The target is a SWIM-type domain-containing protein from Euryarchaeota.

Target sequence: MKELFDRIRSEDLTAALREEVVRTYRDRGRKALAAVDAGAVRRYLDFFVVSGRTAEYVVEDDFCTCKDFTYRGGCCWHILAVRIALASDCFERREEWYIDHLQGDGITTNNIMNNSE

Starting minibinder: GPPSLLSYELVELKDGTKIHILTFKDKNGNIVTILKIFPAYPDYPGDPDDADRNDDVKIIIIR

Folding the sequences together gives this model.
């Protein structure tokens, strides 16, 4: 669906294009649009991060660290949200390294990363 | 140089456990590895709401 994102890039995220996203991606499209509108997509200096309900997820290209991508493969709503945000320029830029936030808190002996720190 | 995602790999173990292995280069040029460990889930429903359920996922960061 490369043509859809090219249209979003040239026309902005119009109501008609939002409808096409939902028609193409169904519930994943609805979640992705909601996430973009809520400002959940951020670009750190190292990678994109998408805020979900209980955690944050690293997204690059066609890869995501979420459960949907891990078990099902393909385009989860986090990847879709990044694609929409990139095409519409609707994401927050952070002048910091996300990986440094993780490393700055250190690695505990149980090594469980919670939310965004 | 700037940090960057160097590689990412999804490995499946014989028991069905799945592991993301993410390798980064940090701002100092050091290699950092993140493991995200997903237990076996043969009947994963594919519900978009499940994407955010991480209560059984373990994360390990290696410097």
């Amino acid at each position: 669906m490369k043509e859809l994102f090219d249209r979003i890039r040239s026309e902005d995220l119009t109501a008609a294009l939002r409808e096409e996203v939902v028609r193409t991606y169904r519930d994943r499209g609805r979640k992705a649009l909601a996430a973009v509108d809520a400002g959940a997509v951020r670009r750190y200096l190292d990678f994109f991060v998408v805020s979900g309900r209980t955690a944050e997820y690293v997204v690059e290209d066609d890869f995501c660290t979420c459960k949907d991508f891990t078990y099902r493969g393909g385009c989860c709503w986090h990847i879709l949200a990044v694609r929409i945000a990139l095409a519409s320029d609707c994401f927050e830029r952070r002048e910091e390294w996300y990986i440094d936030h993780l490393q700055g808190d250190g690695i505990t002996t149980n090594n469980i990363m919670n939310n965004s720190e | 140089g700037p940090p960057s995602l160097l590689s990412y790999e999804l490995v499946e173990l014989k028991d069905g456990t799945k592991i993301h292995i993410l390798t980064f280069k940090d701002k100092n040029g050091n290699i950092v590895t993140i493991l995200k460990i997903f237990p076996a889930y043969p009947d994963y429903p594919g519900d978009p709401d499940d994407a955010d359920r991480n209560d059984d996922v373990k994360i390990i960061i290696i410097r």

Every structure and outcome here is a model's prediction, not a measurement.

## Step 1: L5I, F38N, D56E

We begin with L5I and D56E in binder loops and F38N on strand 3, and predicted affinity falls sharply. Originally, L5 grazes target E60, F38 lies against target C66, K67, T70 and Y71, and D56 pairs with target K67. The variant cannot be placed reliably. Losing the aromatic ring is a plausible cause, though the replacements are not separated.

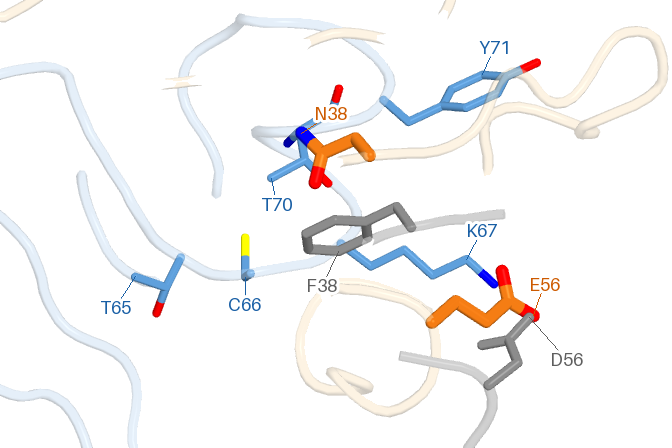
F38N and D56E near target K67, T70 and Y71, with old side chains gray, new ones orange and target residues blue. Only one of the repeated predictions is pictured each time, with dashes for its possible hydrogen bonds; the text follows the consensus of the predictions, so the two can differ.

## Step 2: Y44V

Back on the starting design, the loop replacement Y44V is strongly disfavored by the calculation. Tyrosine spans target K67, D68, Y71 and R72, whereas valine yields no dependable complex. It is probably too short to cover that patch.

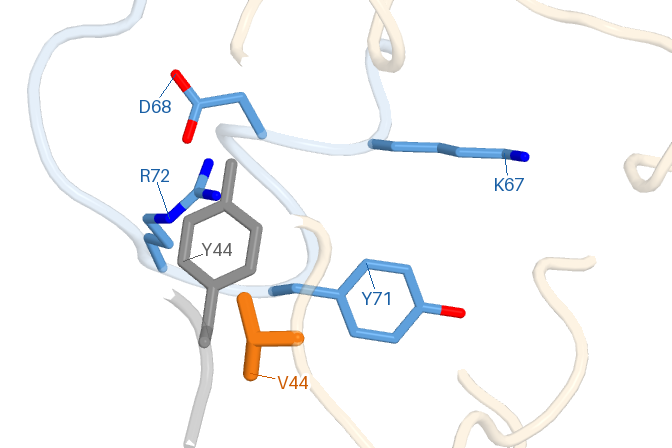
Y44V beside target K67, D68, Y71 and R72.

## Step 3: I62F

On strand 4, I62F leaves the prediction about level. Isoleucine has no lasting partner, and phenylalanine only brushes target I107, so the extra bulk apparently adds little. We keep the starting design.

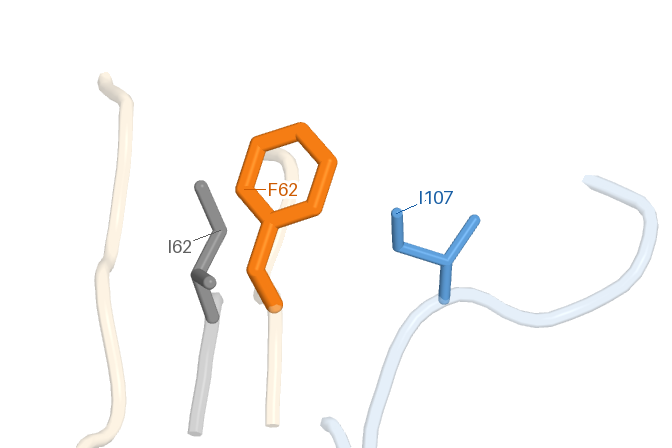
I62F near target I107.

## Step 4: N54L

With the loop replacement N54L, predicted affinity rises. Asparagine hydrogen-bonds to target Y57; leucine gives up that bond but rests against both A55 and Y57. Elsewhere, binder L5 reaches target F47, and several hydrogen bonds rearrange. The gain could reflect local packing or these wider shifts. This becomes the running best.

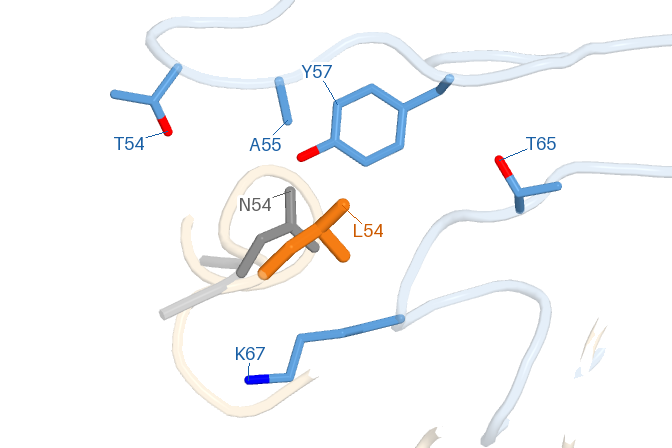
N54L beside target A55 and Y57.

## Step 5: L54D

At the same position, L54D comes out roughly even in the prediction. Aspartate restores the hydrogen bond to target Y57 while still touching that residue. So a hydrophobic side chain seems unnecessary here, although the contacts don't explain why asparagine does less well. We carry L54 forward.

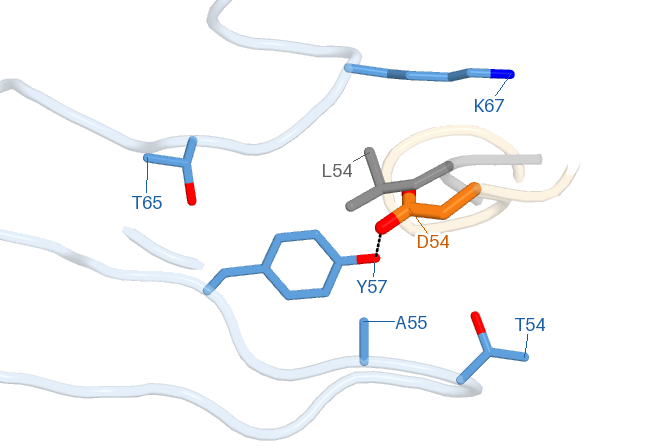
L54D beside target A55 and Y57.

## Step 6: P48L

P48L, in a loop, is expected to hurt badly. Proline sits against target D27, R28 and K31, with its backbone hydrogen-bonded to W77. With leucine, the model finds no convincing arrangement, perhaps because this loop is sensitive to side-chain shape. Proline stays.

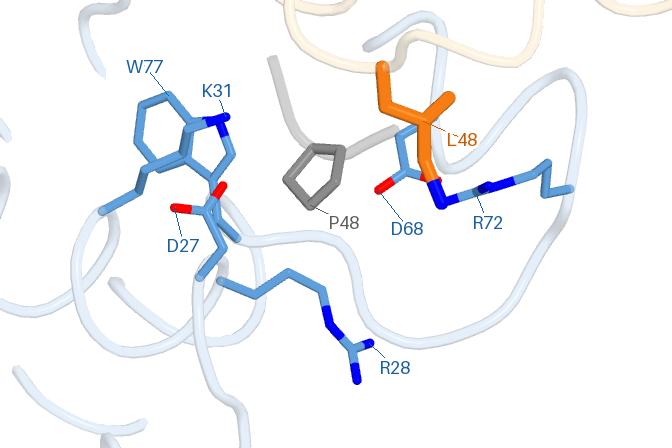
P48L among target D27, R28, K31 and W77.

## Step 7: P3R

In the binder's N-terminal loop, P3R comes out far behind in the prediction. Proline leans on target W97, a common pairing of rings, while the arginine variant has no trustworthy placement. That leaves the cause uncertain, and the running best stands.

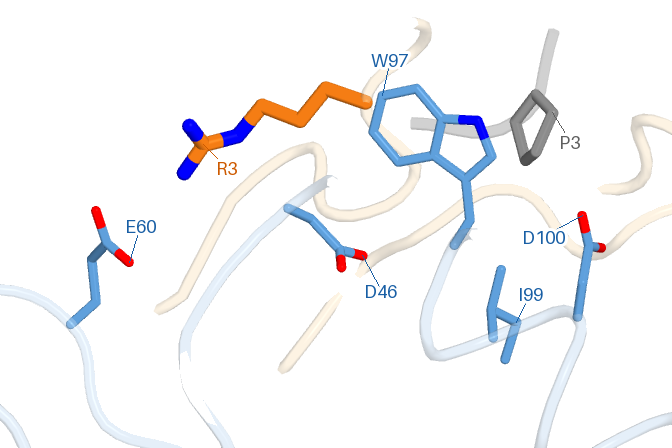
P3R, laid onto the earlier design's pose, near target D46 and W97.

## Step 8: H20S, K36R, P48I

Now take H20S on strand 2, K36R on strand 3 and the loop replacement P48I together: predicted affinity hardly moves. Serine loses histidine's contacts with target F63, T65, F69 and T70. Arginine stays against target T65 without lysine's hydrogen bond. Isoleucine keeps proline's neighbors, touching target W77 instead of hydrogen-bonding to it.

Gains elsewhere, including a salt bridge from binder K27 to target D100, may offset the losses. We keep none of these, but notice that position 48 can do without proline, at least in this company.

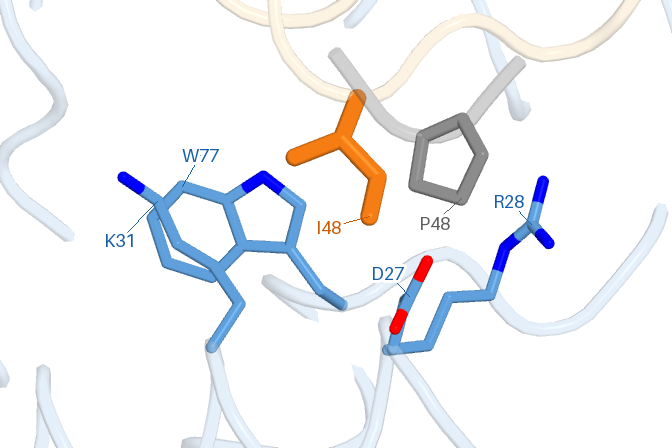
P48I among target D27, R28, K31 and W77.

## Step 9: F38K

The calculation heavily disfavors F38K, on strand 3. Phenylalanine covers target C66, K67, T70 and Y71; with lysine, no clear binding mode emerges. The replacement removes a flat hydrophobic face and would bring positive charge near target K67. Together with step 1, this suggests the ring matters, and we retain it.

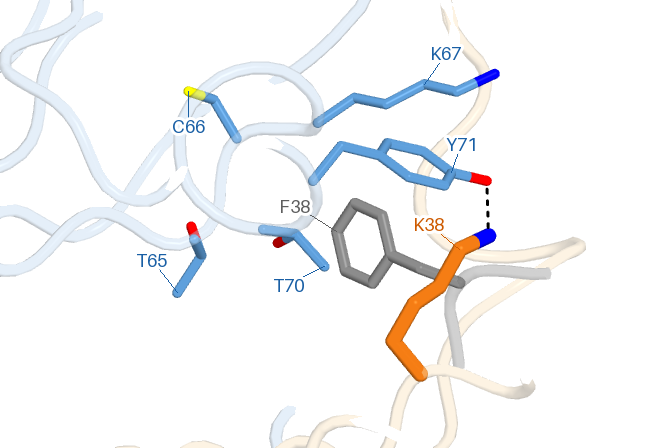
F38K beside target C66, K67, T70 and Y71.

## Step 10: H20N

H20N, on strand 2, comes out ahead in the prediction. Asparagine lets go of target F69 but preserves histidine's contacts with F63 and T65 and its hydrogen bond to T70. It also bonds to the backbone of target C64, so the compact amide may fit these polar groups better. Although binder D56 loses its salt bridge to target K67, the running best now carries H20N and N54L.

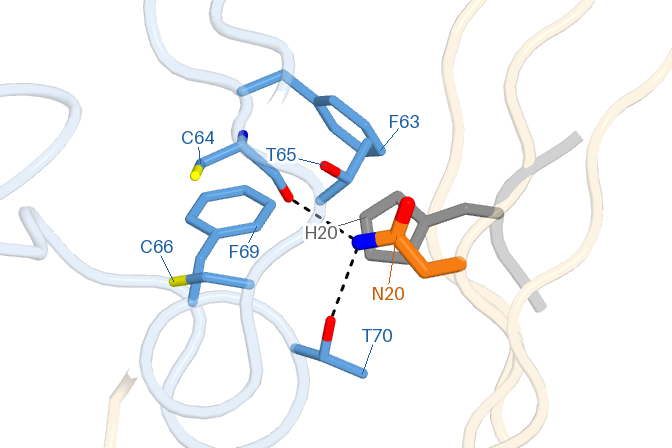
H20N among target F63, C64, T65 and T70.

## Step 11: R53H

Next comes R53H in a binder loop, with essentially no predicted effect. Arginine only skims target Y57 and K67, and histidine is similarly peripheral to target R53, T54, Y57 and K67. Neither side chain seems to contribute much, and arginine remains.

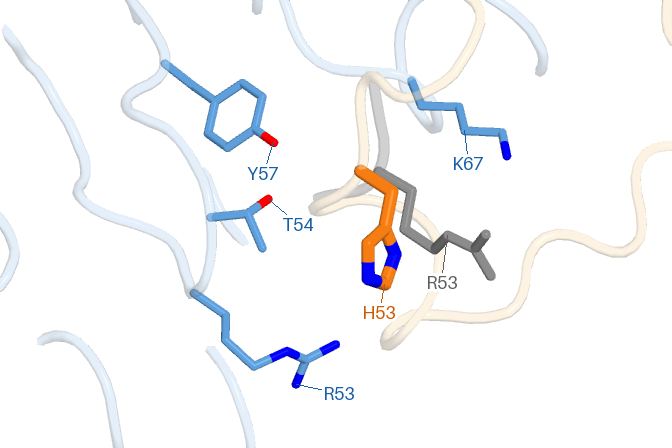
Binder R53H near target R53, T54, Y57 and K67.

## Step 12: N20L

Predicted affinity falls steeply with N20L on strand 2. Leucine still touches target F63 and T65, but its side chain cannot make asparagine's hydrogen bonds to C64 and T70. Binder Y8 also loses its hold on target D61. Since leucine and asparagine are fairly close in size, polarity is the likelier explanation. N20 stays.

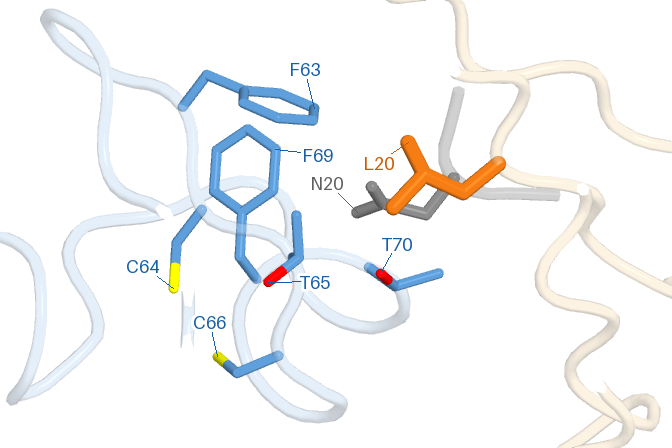
N20L among target F63, C64, T65 and T70.

## Step 13: P3R, Y41D, L54D

The loop replacements P3R, Y41D and L54D arrive together and are favored by the calculation. R3 only grazes target D46 and W97, where proline sat snugly. D41 keeps tyrosine's contact with target Y71 but not K67, and D54 adds a hydrogen bond to target Y57, which leucine merely touched. Meanwhile, binder S4 gains hydrogen bonds to target D46, and binder N20 loses its bond to target C64.

Remember that, before H20N, P3R alone was strongly disfavored and L54D alone was neutral. The N-terminal loop may settle differently here, but we cannot credit any one replacement. All three enter the running best.

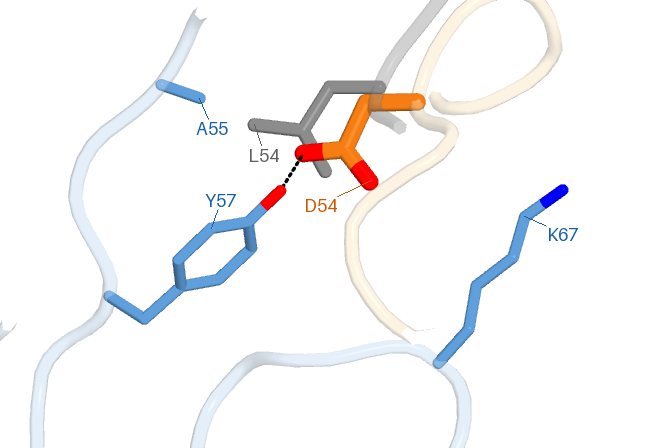
L54D near target A55, Y57 and K67.

## Step 14: I62V

I62V, on strand 4, is expected neither to help nor to hurt. Isoleucine now touches target M113, and the shorter valine loses that contact, which therefore seems dispensable. The running best is unchanged.

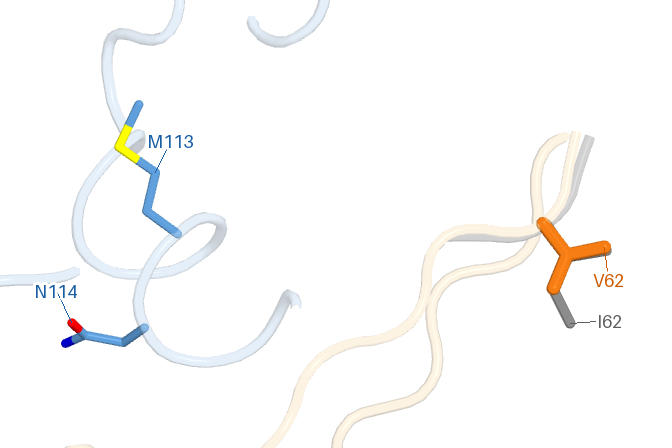
I62V near target M113 and N114.

## Step 15: D54W

The loop replacement D54W lands far behind in the prediction. Aspartate touches and hydrogen-bonds to target Y57, whereas tryptophan finds no stable partner, and distant binder residues P2, S4 and F24 also lose contacts. Since asparagine, leucine and aspartate all fit, tryptophan is probably too bulky. We keep D54.

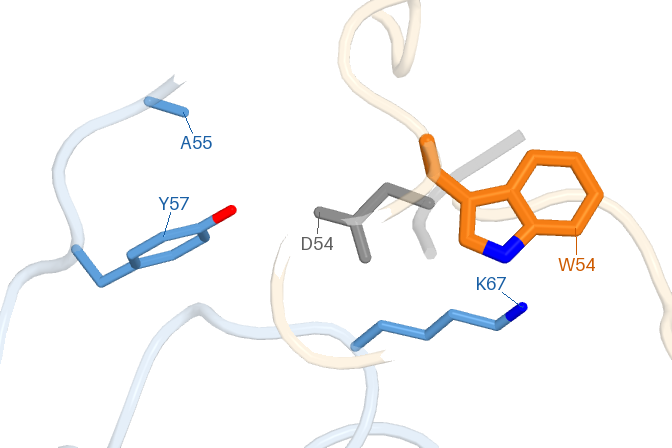
D54W near target A55, Y57 and K67.

## Step 16: L5Y, D52T, I60V

Combining L5Y and D52T in loops with I60V on strand 4 is expected to hurt. Tyrosine keeps leucine's contacts with target D46, F47 and E60 and adds F63. Threonine, however, loses D52's hydrogen bonds to target Y57 and the backbone of target R53, and valine loses isoleucine's contact with target I112. Those losses may outweigh the gains, though we cannot apportion blame. None is kept.

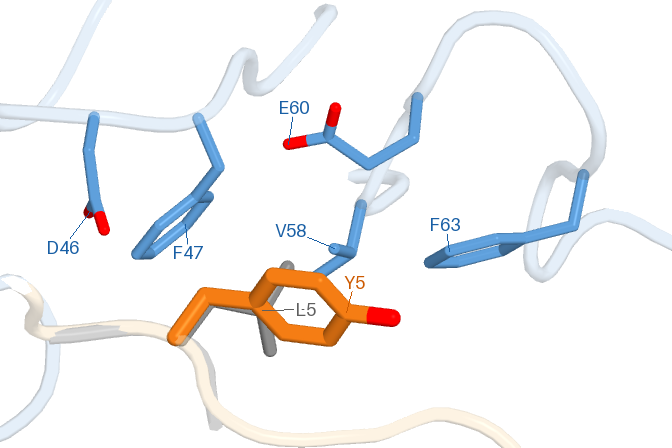
L5Y among target D46, F47, E60 and F63.

## The overall best

The best design carries P3R, H20N, Y41D and N54D, and comes out far ahead of the start in the prediction.

Final sequence: GPRSLLSYELVELKDGTKINILTFKDKNGNIVTILKIFPADPDYPGDPDDADRDDDVKIIIIR

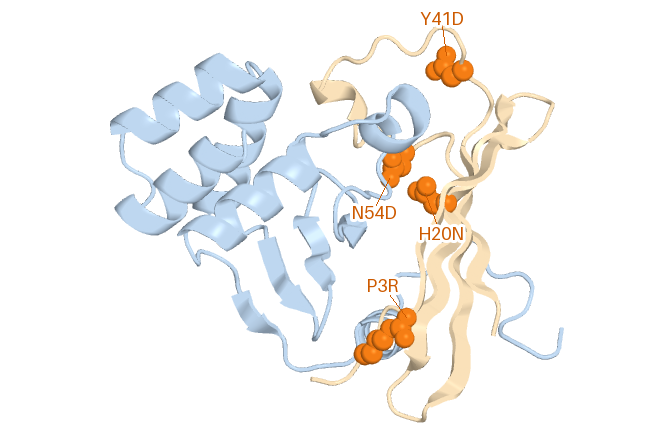
The final complex, with the target pale blue, the binder pale orange and side chains that differ from the start as orange spheres.

So what does this target want? The predictions favor aromatic side chains at binder positions 38 and 44, covering the target helix around K67 and Y71. The modelled interface also pairs binder D49 and D56 with target K31 and K67, and sets binder F24, V32 and I34 against target I99, though no step isolates their contributions.

At binder position 20, the predictions favor a compact polar residue, especially asparagine, even though its hydrogen bonds do not persist in the final model. At position 54, facing target Y57, they favor moderate size, either leucine or aspartate. Proline is the safer choice at 48, while 53 and 62 tolerate the replacements tried.

The calculations argue against lysine at 38, valine at 44, leucine at 20 or 48, and tryptophan at 54. They favor arginine at 3 only in combination, so judge that replacement alongside the rest of the binder.